The target is a dTTP/UTP pyrophosphatase from Gammaproteobacteria, an enzyme that hydrolyzes these nucleoside triphosphates.

Target sequence: MIFMTNEIVNSTSTSQKLILASQSPRRRELLAQLGYQFSVQASDIDETVEKAETAYDYVLRLAKQKAQHVLDLLPEAERVYSYVLGSDTSVVFNGEILGKPDNEENCIDTLSLLSGNQHQVLTAIALVSHAGVKGQVITTEVTFKTLTKAEISAYWLTGEPQDKAGSYGIQGIAGQFVKTINGSYSAVVGLPLYETAQLLANAGFVGSIHTK

Starting binder, a 65-residue minibinder: MKKESYRERIARIFRKHLKQKFGEERFEYWKTEEGRKELEDYFKEQGLESPADLFERFQKKGLLQ

The site on the target comprises a loop region from Phe93 to Asp102, a helix bearing Glu105, Asn106, Asp109 and Leu113, the turn that follows it, and a neighboring stretch from Thr146 to Ile152. The starting binder meets it with helix 1, helix 4 and the loop leading into helix 4. All structures and binding effects described here, however plausible, come from computation and have not been measured. Each design is compared with the template, meaning the best design up to that point, which is initially the starting binder.

Design 1 combines Y6R in helix 1 with E56K in helix 4. Binder Tyr6 lies against target Asn106 and hydrogen bonds to Thr110 and the Leu98 backbone, whereas Glu56 has no lasting contact. Predicted binding is greatly reduced, and both swaps are dropped. Arg6 reaches along the target loop, bonding to the Lys100 backbone and pairing with Asp102, while Lys56 stays off the target. The new salt bridge may be a poor trade for the tyrosine's hydrogen bonds, but the two swaps cannot be separated.

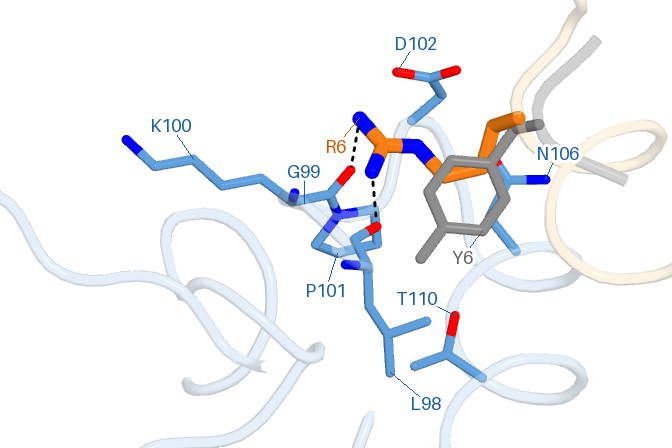
Y6R near target Leu98, Lys100, Asp102 and Asn106, with the old side chain in gray, the new one in orange and target residues in blue. Throughout, dashed lines are the polar contacts of just the one model drawn; the text follows the consensus of the predictions, so the two can differ.

Design 2 makes the swap R57H in helix 4, where the arginine forms a salt bridge with target Asp109 and sits close to the like-charged Lys149. It underperforms the template in silico. His57 holds no stable contact with the target, probably because a shorter, mostly neutral side chain cannot replace the ion pair.

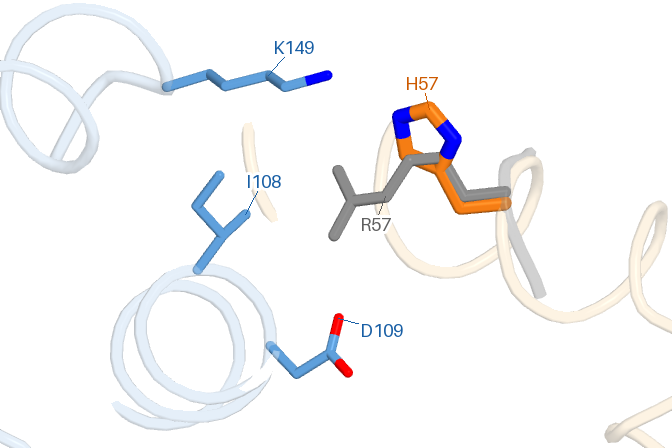
R57H beside target Asp109 and Lys149.

Design 3 pairs Y6E with L48E. Tyr6 contacts target Leu98, Asn106 and Thr110, and Leu48, in the binder loop, rests on Thr146. Predicted binding is improved, and this design becomes the template with both swaps. Glu6 hydrogen bonds to the backbone of target Gly99 and remains against Asn106, while Glu48 still lies on Thr146. Along helix 1, Ile10 gains contact with target Asn106, Ile13 with Leu98 and Lys16 with the Asn94 backbone, although Arg7 loses its bridge to Asp109. Removing the bulky ring may let the helix settle differently, but this comparison cannot apportion the gain.

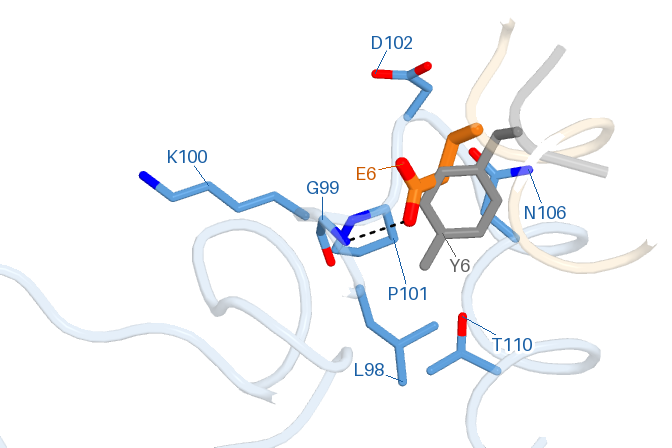
Y6E among target Leu98, Gly99, Asn106 and Thr110.

In design 4, F58Y adds a hydroxyl to a helix 4 ring that leans on target Asp109. Predicted binding is essentially unchanged, so Phe58 stays. Tyr58 keeps the contact and hydrogen bonds to Asp109, but binder Ser50 loses its bond to the target Leu147 backbone. The gain and loss may offset each other, or the new bond may be worth little more than the bonds to water it replaces.

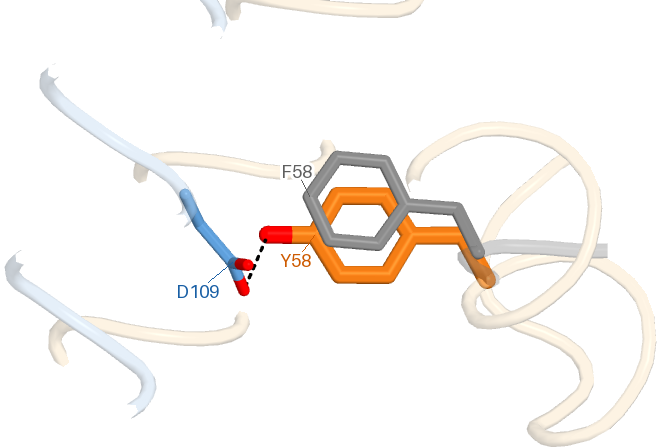
F58Y next to target Asp109.

Design 5 carries E48L and K61N. In the template, Glu48 touches target Thr146, and Lys61 in helix 4 is paired with Glu105. The design performs about as well as the template in silico and is not adopted. Leu48 also lies on Thr146, while Asn61 falls out of contact. The Lys61 salt bridge seems dispensable here, although opposing effects of the swaps could be hidden.

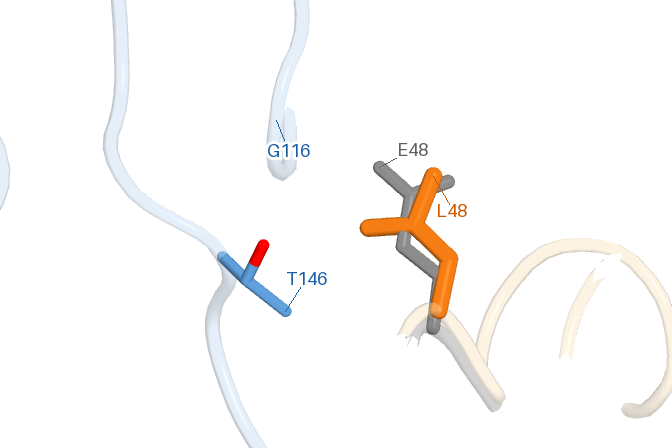
E48L near target Gly116 and Thr146.

Design 6 alters helix 4 with L54M and R57Y. Leu54 nestles against target Asp109, Ser112 and Leu113, and Arg57 bridges to Asp109. Predicted binding is sharply reduced. Met54 retains only Ser112, and Tyr57 hydrogen bonds to Asp109 and lies against Lys149. Binder Glu6 also loses its hold on target Gly99. Poorer packing at position 54 and the missing charge at 57 could each contribute.

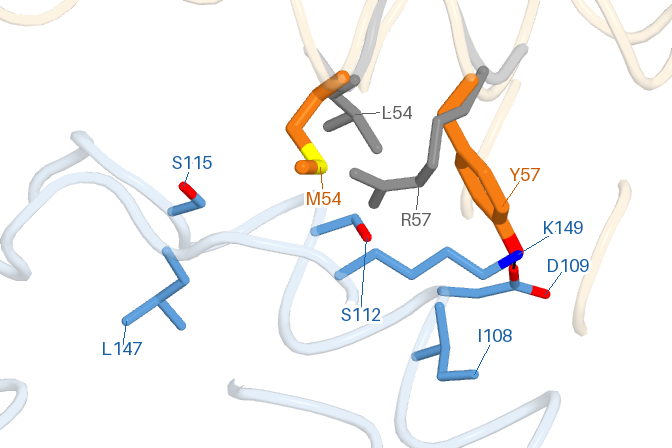
R57Y and L54M near target Asp109, Ser112 and Lys149, with the old binder superimposed on the new pose.

Design 7 tests E48L alone, replacing the loop glutamate that rests on target Thr146. In silico, it underperforms the template. Leu48 touches the same threonine, so the contacts do not explain the difference, though glutamate may better suit this polar surroundings. The result suggests that L48E contributes to the gain in design 3, and that K61N may mask the cost of leucine in design 5.

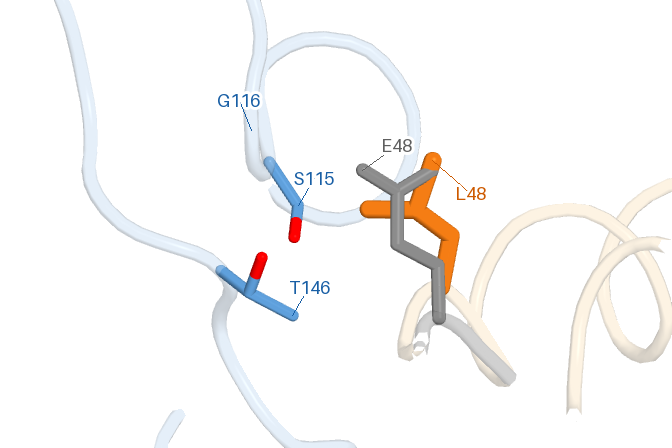
E48L beside target Ser115, Gly116 and Thr146.

Design 8 introduces K16R in helix 1, where the lysine pairs with target Glu96 and hydrogen bonds to the Asn94 backbone. The swap reduces predicted binding. Arg16 preserves the salt bridge but not the backbone bond, and binder Ile13 loses touch with target Leu98. Charge alone appears insufficient, with lysine's compact amino group likely fitting this loop better.

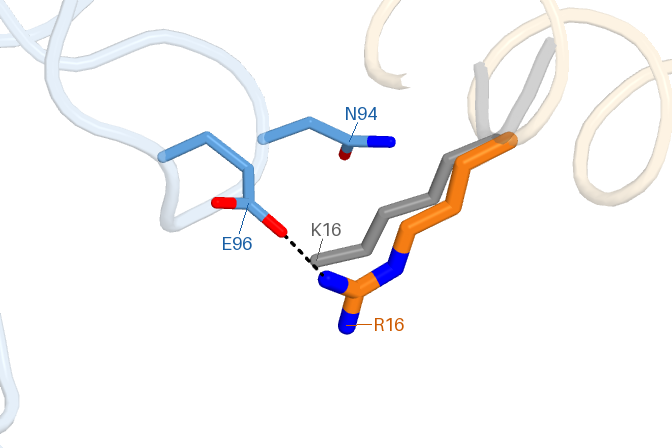
K16R at target Asn94 and Glu96.

Design 9 carries I13F. Binder Ile13 sits in a largely hydrophobic patch formed by target Phe93, Leu98, Leu113 and the side chain of Glu96. The design underperforms by a wide margin in silico. No reliable binding arrangement emerges, so new contacts cannot be assigned. A rigid aromatic ring is plausibly too large for the space that isoleucine fills.

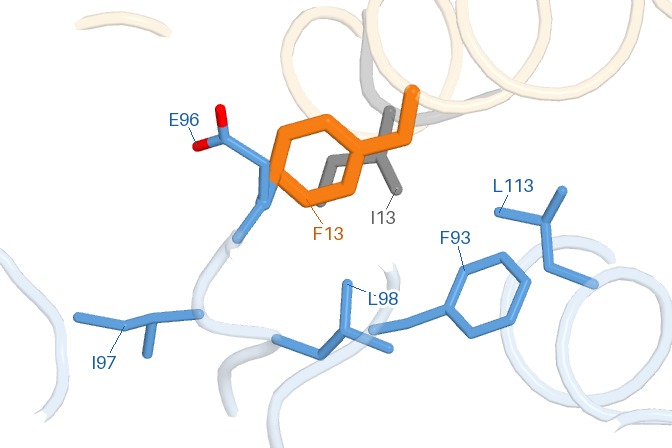
I13F at the patch formed by target Phe93, Glu96, Leu98 and Leu113.

Design 10 joins R9E in helix 1 with F58W in helix 4. Arg9 only grazes target Ile97 and Gly99, and Phe58 lies on Asp109. Predicted binding is severely reduced, and the binder cannot be placed with confidence. Glu9 could be repelled by target Glu96, or tryptophan could crowd the interface, but neither swap is tested alone.

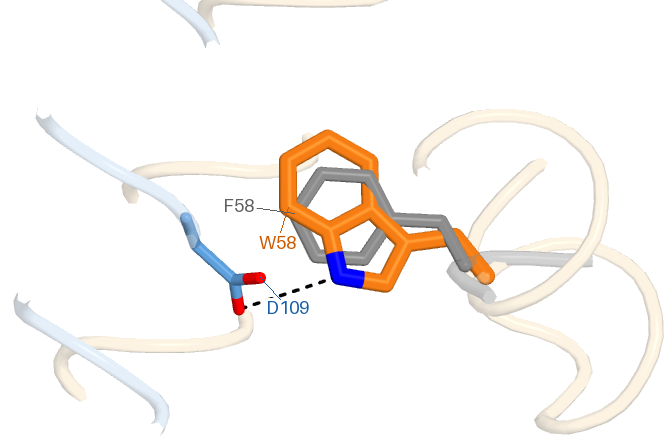
F58W near target Asp109.

Design 11 makes the swap S50V at the start of helix 4. The serine contacts target Ser112 and hydrogen bonds to the Leu147 backbone. This design outperforms the template in silico and replaces it. Val50 gives up the hydrogen bond but fits against Ser112, Thr148 and Lys149, and binder Arg7 regains its bridge to target Asp109. Filling this niche with a small nonpolar group seems to be worth more than the polar bond.

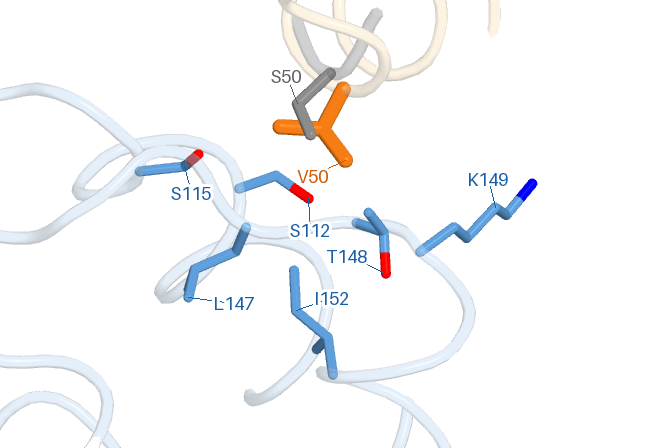
S50V among target Ser112, Leu147, Thr148 and Lys149.

In design 12, V50I adds one carbon to the valine lodged against target Ser112, Thr148 and Lys149. Predicted binding is reduced, and Val50 is retained. Ile50 contacts Leu147 in place of Lys149, while binder Leu54 comes away from target Leu113. The niche appears to have a size limit, beyond which helix 4 is nudged out of position.

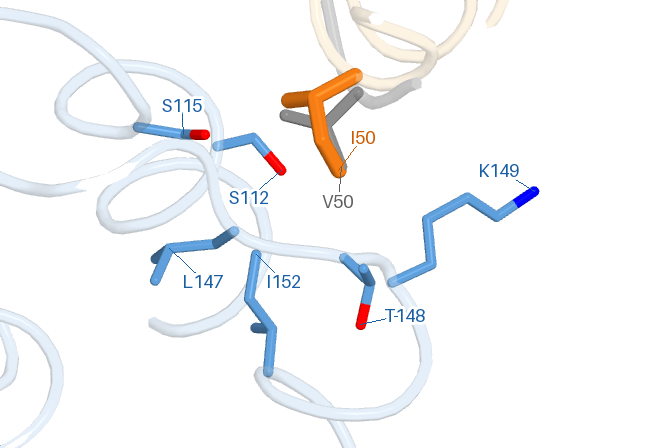
V50I among target Ser112, Leu147, Thr148 and Lys149.

Design 13 combines E6G and R7M in helix 1. Glu6 bonds to the target Gly99 backbone and touches Asn106, while Arg7 pairs with Glu105 and Asp109. The result is a large reduction in predicted binding. Gly6 offers only a backbone hydrogen bond to Asn106, Met7 rests on Glu105 without any ion pair, and binder Ile13 loses target Leu98. Lost polar contacts and glycine's tendency to loosen a helix are both possible causes.

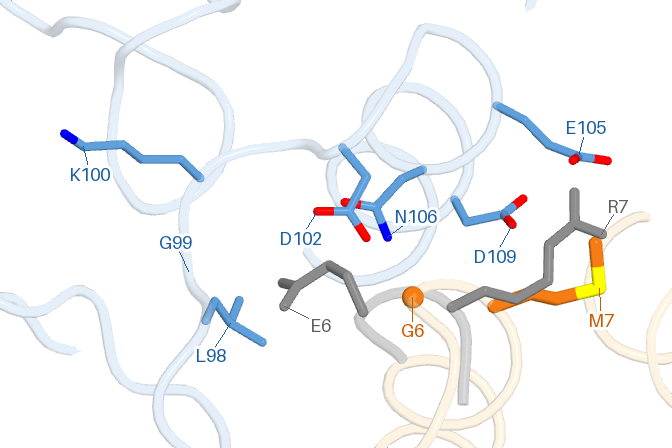
E6G and R7M near target Gly99, Glu105, Asn106 and Asp109.

Design 14 makes the charge-preserving swap R57K at the arginine that bridges to target Asp109 near Lys149. It underperforms in silico. Lys57 keeps the salt bridge and avoids the close approach to Lys149, yet binder Val50 loses contact with target Thr148. Since histidine also fares worse here, arginine's reach and broad guanidinium group probably matter in addition to its charge.

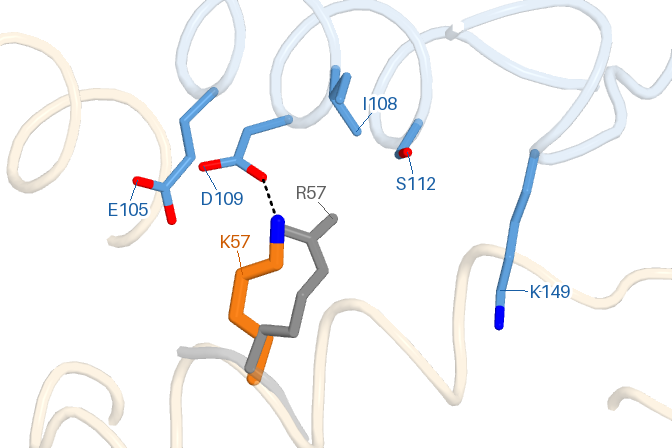
R57K between target Asp109 and Lys149.

Design 15 introduces P51Q near the start of helix 4, where the proline makes no persistent contact with the target. Predicted binding is improved, and the swap is kept. Gln51 hydrogen bonds to the backbone of target Ser112 and Ser115, and binder Glu48 gains bonds to Ser115 and the Gly116 backbone. Binder Arg7 again releases target Asp109. The glutamine amide likely satisfies exposed backbone groups at the end of the target helix, which proline cannot do.

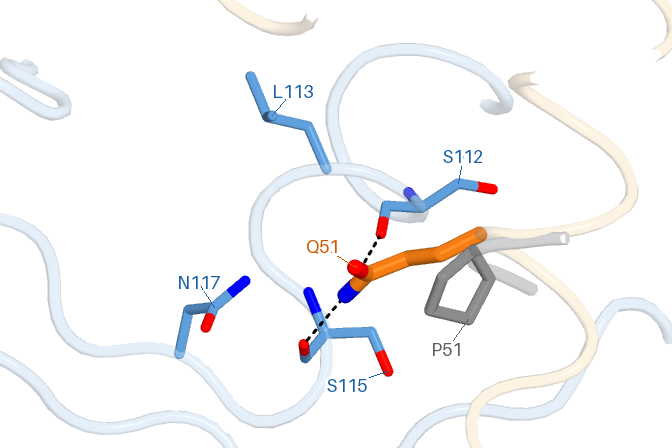
P51Q beside target Ser112, Leu113 and Ser115.

Design 15 is the best overall. It carries Y6E, L48E, S50V and P51Q, far outperforms the starting binder in silico, and has a confidently predicted interface.

Final binder: MKKESERERIARIFRKHLKQKFGEERFEYWKTEEGRKELEDYFKEQGEEVQADLFERFQKKGLLQ

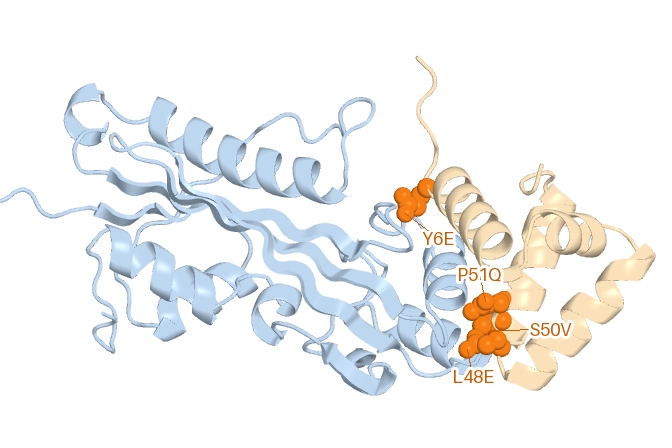
The final complex, with the target in pale blue, the binder in pale orange and side chains that differ from the start as orange spheres.

For this target, the predictions favor a closely fitted nonpolar center edged by polar contacts. Binder Ile13 fills the patch at target Phe93, Leu98 and Leu113, flanked by Ile10, Phe14 and Leu54, and valine suits position 50 better than serine or isoleucine. Around this center, the favored residues are arginine at 57 for target Asp109 and lysine at 16 for Glu96 and the Asn94 backbone. Glutamine at 51 and glutamate at 48 engage the target around Ser115. The best design also has Glu6 against target Gly99 and Arg7 against Glu105, though neither is tested alone, and position 58 accepts phenylalanine or tyrosine.

The predictions argue against extra bulk at 13 or 50, histidine or lysine at 57, and arginine at 16. The pairs Y6R with E56K, L54M with R57Y, R9E with F58W, and E6G with R7M are also disfavored, without a clear culprit in any. An added hydrogen bond or salt bridge does not by itself ensure better predicted binding, and the size and shape of each side chain appear to count as much as its charge.